# Designing a nanobody against a glycosyl hydrolase 108 family protein

The starting design is a 117-residue nanobody that meets its target, a glycosyl hydrolase 108 family protein from Pseudomonadota, with all three CDR loops and part of its framework. Every structure and outcome here is a computed prediction, untested by experiment.

Target sequence: MTYRYSVSFIHAIHYLLPAEGGYVNNPHDTGGQTKLGISQRSYPHLNIAALTEDDATEIYYRDFWLKAGCDKLPAGISLAVFDAAVQHGIKPAVQQLQQALAVLDDGVIGPDTLNAVEAFAPQYLFIRLLNRRALTYARIIAVNPTQKAFLSGWFNRLDKLTSAVLEVL

Starting design: QVQLAESGGGLVQPGGSLRLSCSASGGYSIIFIMGWYRQAPGKQRELVASIELSASGNTNYADSVKGRFTISRDNVEKRVYLEMNNLKPEDTAVYYCNALGYNSEYWGQGTQVTVSS

A model of the two together, with the target as the first chain:
Amino acid sequence: MTYRYSVSFIHAIHYLLPAEGGYVNNPHDTGGQTKLGISQRSYPHLNIAALTEDDATEIYYRDFWLKAGCDKLPAGISLAVFDAAVQHGIKPAVQQLQQALAVLDDGVIGPDTLNAVEAFAPQYLFIRLLNRRALTYARIIAVNPTQKAFLSGWFNRLDKLTSAVLEVL
Amino acid sequence: QVQLAESGGGLVQPGGSLRLSCSASGGYSIIFIMGWYRQAPGKQRELVASIELSASGNTNYADSVKGRFTISRDNVEKRVYLEMNNLKPEDTAVYYCNALGYNSEYWGQGTQVTVSS
Repeated sequence: MTYRYSVSFIHAIHYLLPAEGGYVNNPHDTGGQTKLGISQRSYPHLNIAALTEDDATEIYYRDFWLKAGCDKLPAGISLAVFDAAVQHGIKPAVQQLQQALAVLDDGVIGPDTLNAVEAFAPQYLFIRLLNRRALTYARIIAVNPTQKAFLSGWFNRLDKLTSAVLEVL
Repeated sequence: QVQLAESGGGLVQPGGSLRLSCSASGGYSIIFIMGWYRQAPGKQRELVASIELSASGNTNYADSVKGRFTISRDNVEKRVYLEMNNLKPEDTAVYYCNALGYNSEYWGQGTQVTVSS
């Protein structure tokens, strides 16, 4: 790894790596080994067992932080969007931001989205982002309540995210 | 529109094994959880196993299958698998693949699993 990471990303990755857990190898899982939230199946050319924290950091930077446009967002907001991108995917995370901003939620960070972020008070934007995450969880379970076993873990993640965001907001 | 197709069902003796596969195709609907349900004749459809599609990949199992069944996923091929070991006559049912999204839910057509005693 040779990229120079921003202070915001370094803070975000220190939050994220513990949240994604450690090494897991389930012999019955066709996805194979998973380490630091990175699975062999998702990255078939990687040696997951030899994956370092530096390797995982670069994957999260390249495939989530940059792709979700977090490098263009203010401190704290970037972390909230980054965590949503890791949990729900890039497009849903950007749509949650756009919904919190009340702009077109096309899932693509463009000038209208960036201008809206600049005009929004960061503390209030973060609260609205938390509400969008919570609403996403609620809607999933409202469609099929038999999946409710995931709820406590989802809200524990939001508690940890909130603490991390407040450190830099 | 997401479309789900199951395969891998069949007839097996008690103690045997089967592997169910579910492939997802179609539109770009955002899916957060995939899972397997089963329905025996005259019974309500019940959750068997589910898996989050996020990087964490957390799983959930019905008590009746815990330790015998394993759910897994292949995000590259857009597939979810159910490895069923030590099968019992009470596992006989139609097994359905399910995909759960933000405001949407999709079901497969089902695949029959029969465990003859």

Numbering is sequential along each chain and follows no antibody scheme. In CDR1, F32 rests against target H88 and I140, and I33 against target Q147, F150 and W154. In CDR2, S50 and E52 hydrogen-bond to target Q147 and W154, respectively. In CDR3, L100 lies among target I140, V143, N144 and Q147. Framework Y37 hydrogen-bonds to target N144, T146 and Q147, and framework D74 forms a salt bridge with target R41. Each set of changes is made to the working design, the best one so far.

Design 1. Against the target, the S50G/S56H/N103K form is predicted to perform far worse than the starting design. In CDR2, H56 gains a hydrogen bond to the backbone of target E20, but G50 lacks the hydroxyl that bonded to target Q147. In CDR3, K103 brings a positive charge near target R139. The lost bond and the repulsion plausibly outweigh the gain, and the changes are dropped.

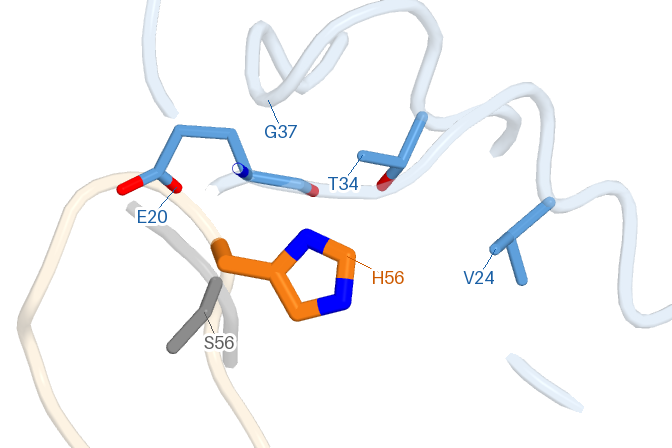
S56H near target E20 and G37, with the old side chain gray, the new one orange and target residues blue. These views use one predicted model apiece and draw its polar contacts as dashes; the description keeps to bonds found in a majority of the models.

Design 2. Predicted affinity falls sharply with F32L/L100A/G101D. No reliable pose emerges, so only the former contacts offer clues. Binder F32 and L100 both cover target I140, and shrinking them probably strips away nonpolar packing, while D101 adds a charge nearby. The starting design stays.

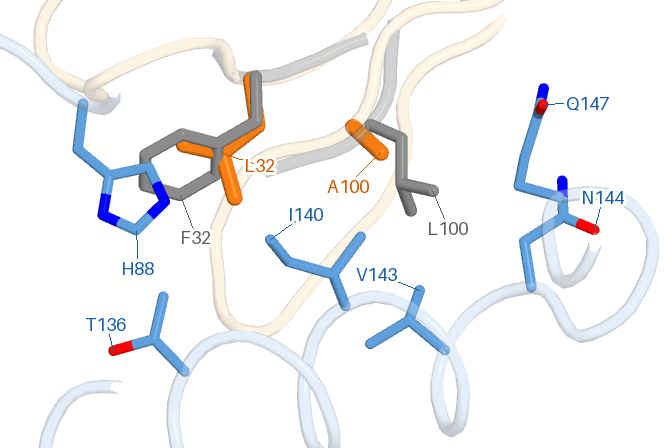
F32L/L100A overlaid on the earlier pose, with target H88, I140 and V143.

Design 3. Introduced into the binder, S54G/E105D improves predicted affinity and gives a new working design. In CDR3, D105 keeps the glutamate's contact with target V143 and hydrogen bond to N144. G54, like the serine, only grazes target V86 and Q87, but its CDR2 neighbor A55 gains a backbone-to-backbone hydrogen bond with V86. Glycine's flexibility may let the loop settle there, although neither change is tested alone.

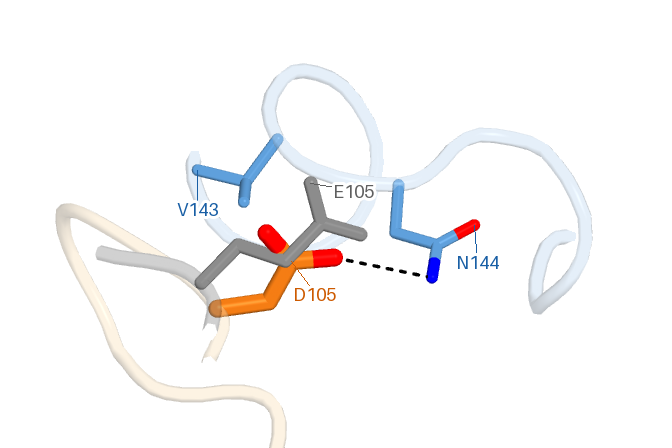
E105D beside target V143 and N144.

Design 4. The computed verdict on A55M/S104W is improved binding, and both changes are carried forward. Binder A55 packs only against target V86, whereas M55 also reaches target I38, Y60 and F64 and keeps the backbone bond. A long, flexible, nonpolar side chain suits such a hydrophobic pocket. In CDR3, W104 hardly meets target V143, as before, but Y102 gains a backbone hydrogen bond with target I140, so either change may contribute.

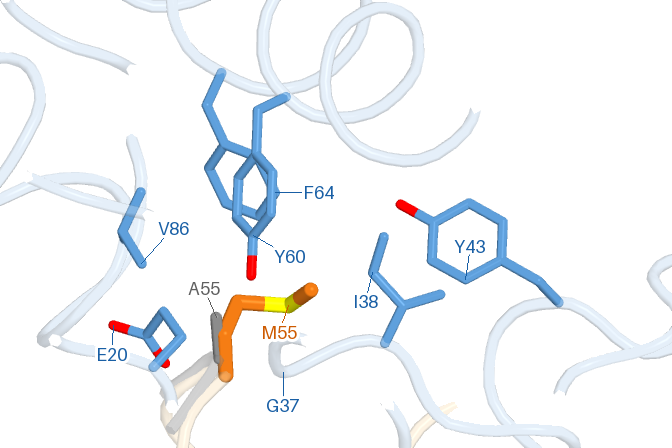
A55M among target I38, Y60, F64 and V86.

Design 5. F32T/S50I/G101V appears, in the model, to impair binding severely, and the complex has no dependable pose. Threonine probably cannot cover the target surface that F32 now spans, from H88 and P92 to T136 and I140. Isoleucine cannot repeat the hydrogen bond from S50 to target Q147, and valine restricts the CDR3 backbone. Design 4 remains the working design.

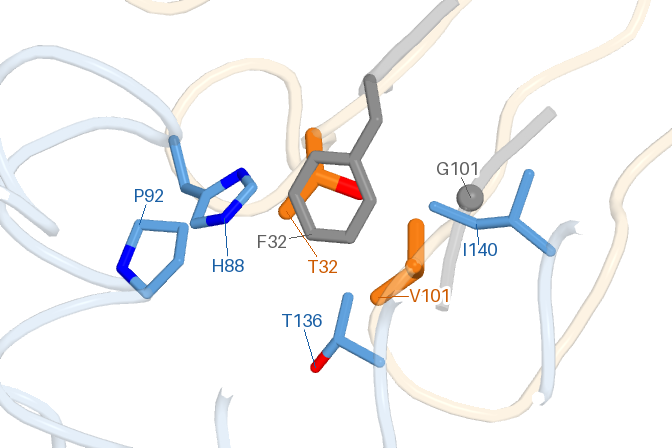
F32T/G101V with target H88, P92, T136 and I140.

Design 6. The I33M/G101L/W104Y form is predicted to perform far worse than the working design and is discarded. Binder M33 meets the same target residues as isoleucine, Q147, F150 and W154, while L101 and Y104 remain marginal. Binder R73 gains a hydrogen bond to target R41, but Y102 loses its backbone bond with target I140. Replacing glycine may disturb CDR3, though these contacts hardly explain so large a drop.

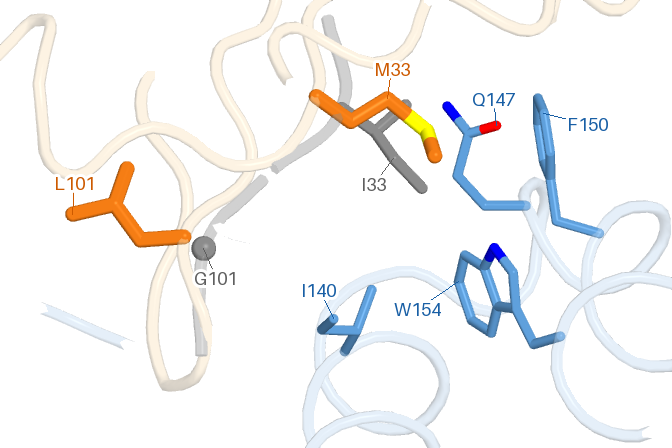
I33M/G101L with target I140, Q147, F150 and W154.

Design 7. With L100E/G101S, computed affinity is greatly diminished, and the changes are rejected. The binder's placement becomes uncertain. Glutamate would put a charge where L100 covers target I140 and V143, a costly setting for a group that prefers water. The loss of glycine at binder position 101 may add to the penalty.

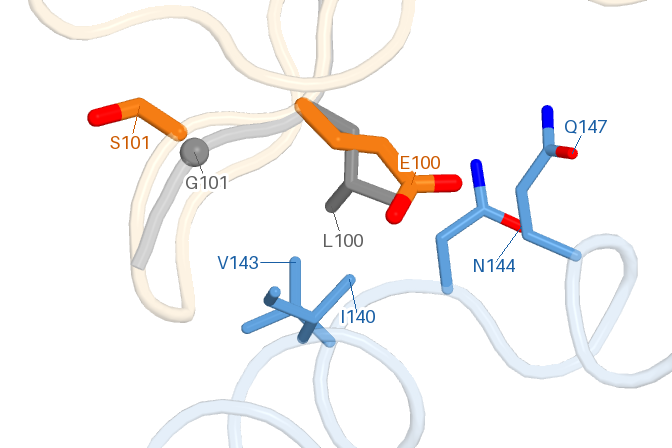
L100E/G101S overlaid on the earlier pose, with target I140, V143, N144 and Q147.

Design 8. Introducing E52L/N58I/T59V into CDR2 badly compromises predicted affinity and leaves no trustworthy pose. Binder E52 and N58 lie against target F150, which T59 only brushes. Nonpolar replacements might seem suited to that ring, but leucine cannot accept the hydrogen bond that E52 takes from target W154, one possible cause of the loss. Design 4 stands.

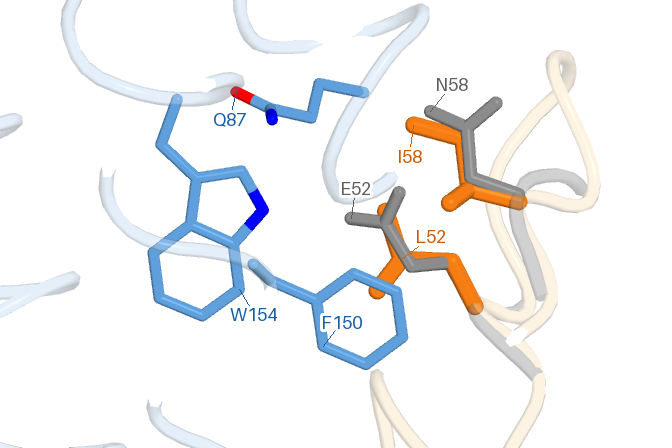
E52L/N58I overlaid on the earlier pose, with target Q87, F150 and W154.

Design 9. The model's verdict on S50K/E52Y/G101A is much reduced binding, with no settled pose. Binder S50 and E52 bond to target Q147 and W154, and the larger lysine and tyrosine probably crowd those partners. Alanine also removes the glycine beside target I140, so the cause remains ambiguous. None is kept.

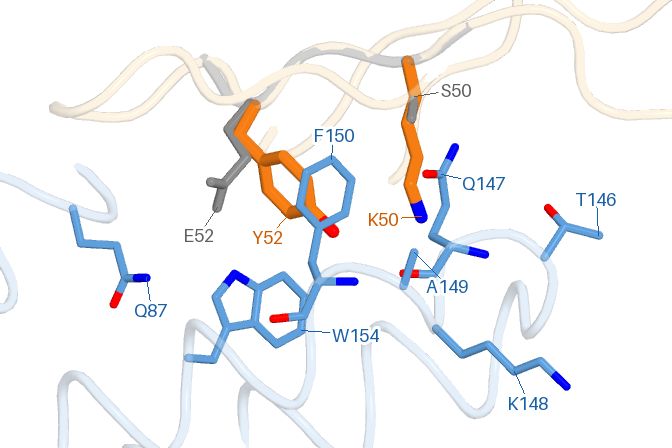
E52Y/S50K overlaid on the earlier pose, with target Q147, F150 and W154.

Design 10. S50Y/M55L/D105Y is predicted to weaken binding greatly and is set aside. Its pose is unresolved. Bulky rings replace binder S50, beside target Q147, and D105, beside target V143. Leucine is hydrophobic like M55, but its shorter, branched shape may fit the pocket differently; its own effect cannot be separated from that of the tyrosines.

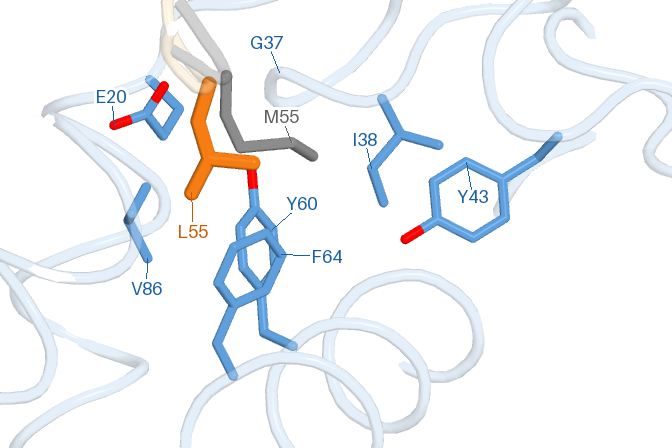
M55L overlaid on the earlier pose, with target I38, Y60, F64 and V86.

Design 11. Against the target, the I30T/N103D/D105E form is predicted to outperform the working design, and replaces it. In CDR1, T30 packs against target P92, where isoleucine no longer holds a steady contact. Restoring the longer E105 recovers a hydrogen bond to target N144 that D105 lacks in design 4, and framework E83 comes to rest on target H28. Binder D103, like asparagine, only skims target V143, though its charge may suit the nearby target R139. The credit cannot be divided.

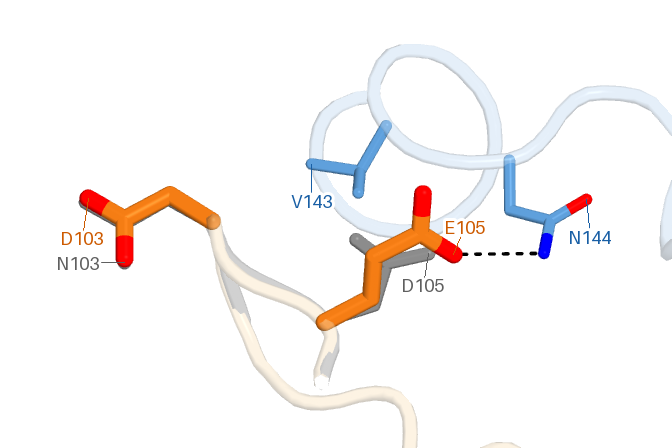
D105E/N103D beside target V143 and N144.

Design 12. Under I33N/N98T, predicted affinity drops steeply, and the model cannot place the binder reliably. Polar asparagine is probably a poor substitute for I33 against the rings of target F150 and W154. In CDR3, N98 scarcely reaches target N144, so its replacement may matter less. Design 11 remains the working design.

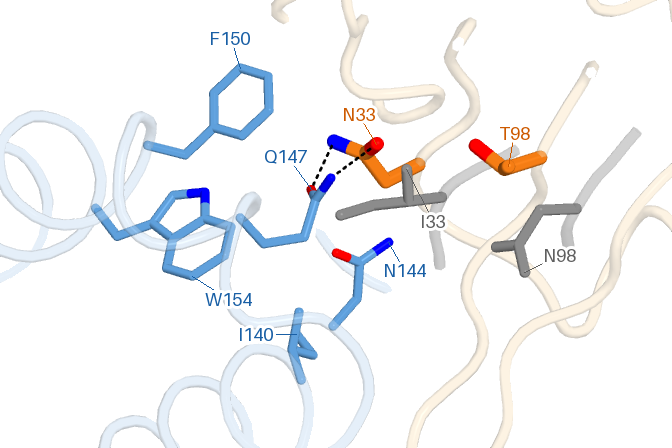
I33N/N98T overlaid on the earlier pose, with target N144, F150 and W154.

Design 13. Introduced into CDR1, F32Y/I33P gives a much lower computed affinity and is not retained. Y32 holds none of the phenylalanine's contacts steadily, and P33 leaves target Q147, F150 and W154 for I140. Binder Y37 and S50 lose their hydrogen bonds to target Q147, and binder R19 approaches the like-charged target R41. Binder I31 and L53 find new contacts, but the interface seems to have slipped, perhaps because proline reshapes the loop.

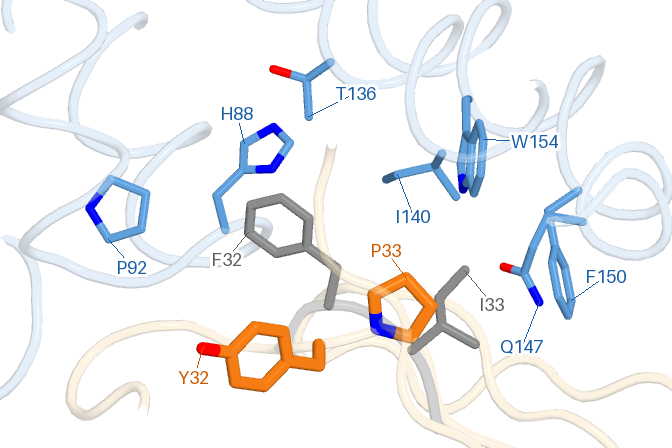
I33P/F32Y with target H88, I140, Q147, F150 and W154.

Design 14. The predicted verdict on F32L/I33A is far weaker binding, without a credible pose. Both CDR1 residues stay nonpolar but shrink, presumably leaving gaps against target H88, I140, F150 and W154. This suggests that size and shape matter here as well as hydrophobicity. The working design is unchanged.

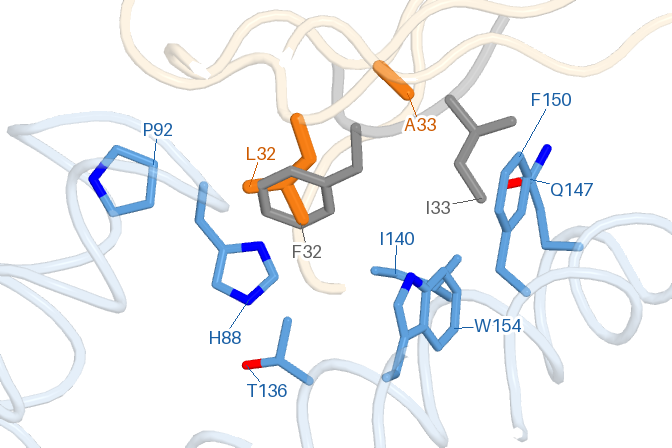
F32L/I33A with target H88, I140, F150 and W154.

Design 15. S56D/N58D/W104E appears to impair computed binding and is dropped. Binder D56 forms a salt bridge with target R157, but sits close to the negative target E20, with which serine had a backbone hydrogen bond. D58 largely loses contact with target F150. E104 stays peripheral, while binder Y102 trades its backbone bond with target I140 for a hydrogen bond to R139. The new bonds apparently do not repay the repulsion and lost contacts.

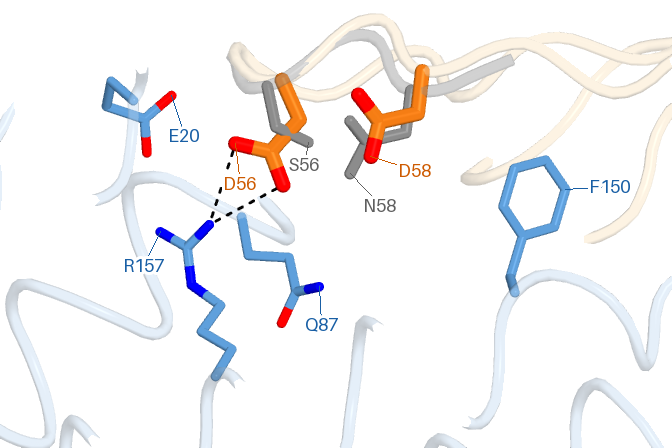
S56D/N58D with target E20, F150 and R157.

Design 16. The I33H/D103L form is predicted to fare far worse than the working design and is rejected. No convincing pose is found. Histidine puts a flat, polar ring where branched I33 fits against target F150 and W154, probably a poor match. Leucine also removes the binder's charge at position 103, on the rim near target V143.

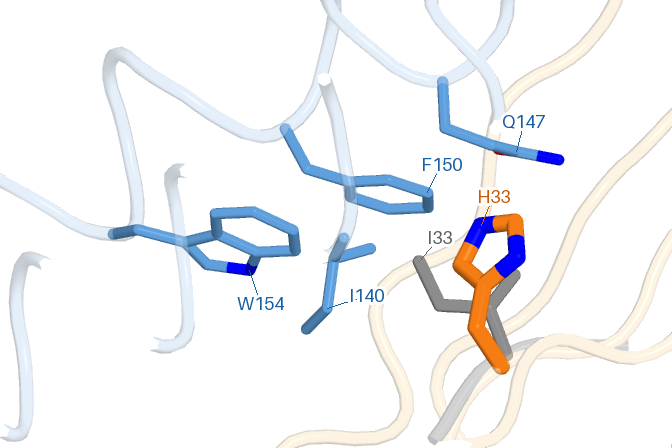
I33H overlaid on the earlier pose, with target Q147, F150 and W154.

The best design overall is design 11, which carries I30T/S54G/A55M/N103D/S104W, with position 105 back to glutamate. Its modelled interface is confident, and it is predicted to bind far better than the starting design.

Final design: QVQLAESGGGLVQPGGSLRLSCSASGGYSTIFIMGWYRQAPGKQRELVASIELGMSGNTNYADSVKGRFTISRDNVEKRVYLEMNNLKPEDTAVYYCNALGYDWEYWGQGTQVTVSS

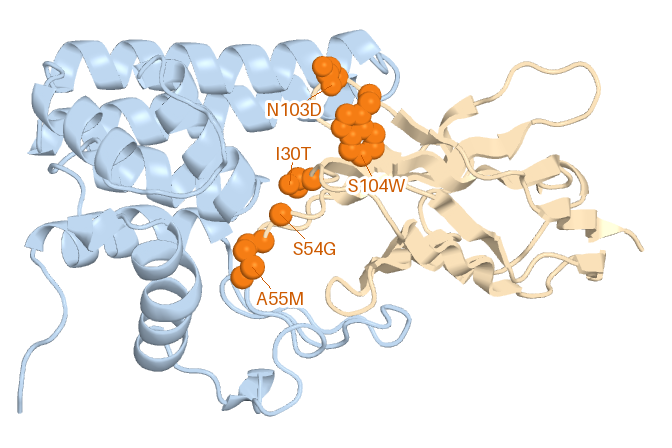
The final complex, with the target pale blue, the binder pale orange and side chains that differ from the start as orange spheres.

The predictions favor a binder that covers the target's nonpolar patches with well-fitted side chains: phenylalanine at 32 against H88 and I140, isoleucine at 33 against F150 and W154, leucine at 100 against I140 and V143, and methionine at 55 in the pocket of I38, Y60, F64 and V86. Around these, they favor polar partners: binder Y37 and small S50 for target Q147, E52 for target W154, S56 for target E20, E105 for target N144 and D74 for target R41. Glycine is favored at binder positions 54 and 101, possibly for the loop shapes it allows.

The predictions disfavor smaller or polar replacements at binder positions 32, 33 and 100, bulky residues at 50, and like charges near target E20 or R139. Because every design combines changes, these preferences are inferences, best supported at positions 32, 33, 50 and 101, where varied replacements all accompany large predicted losses.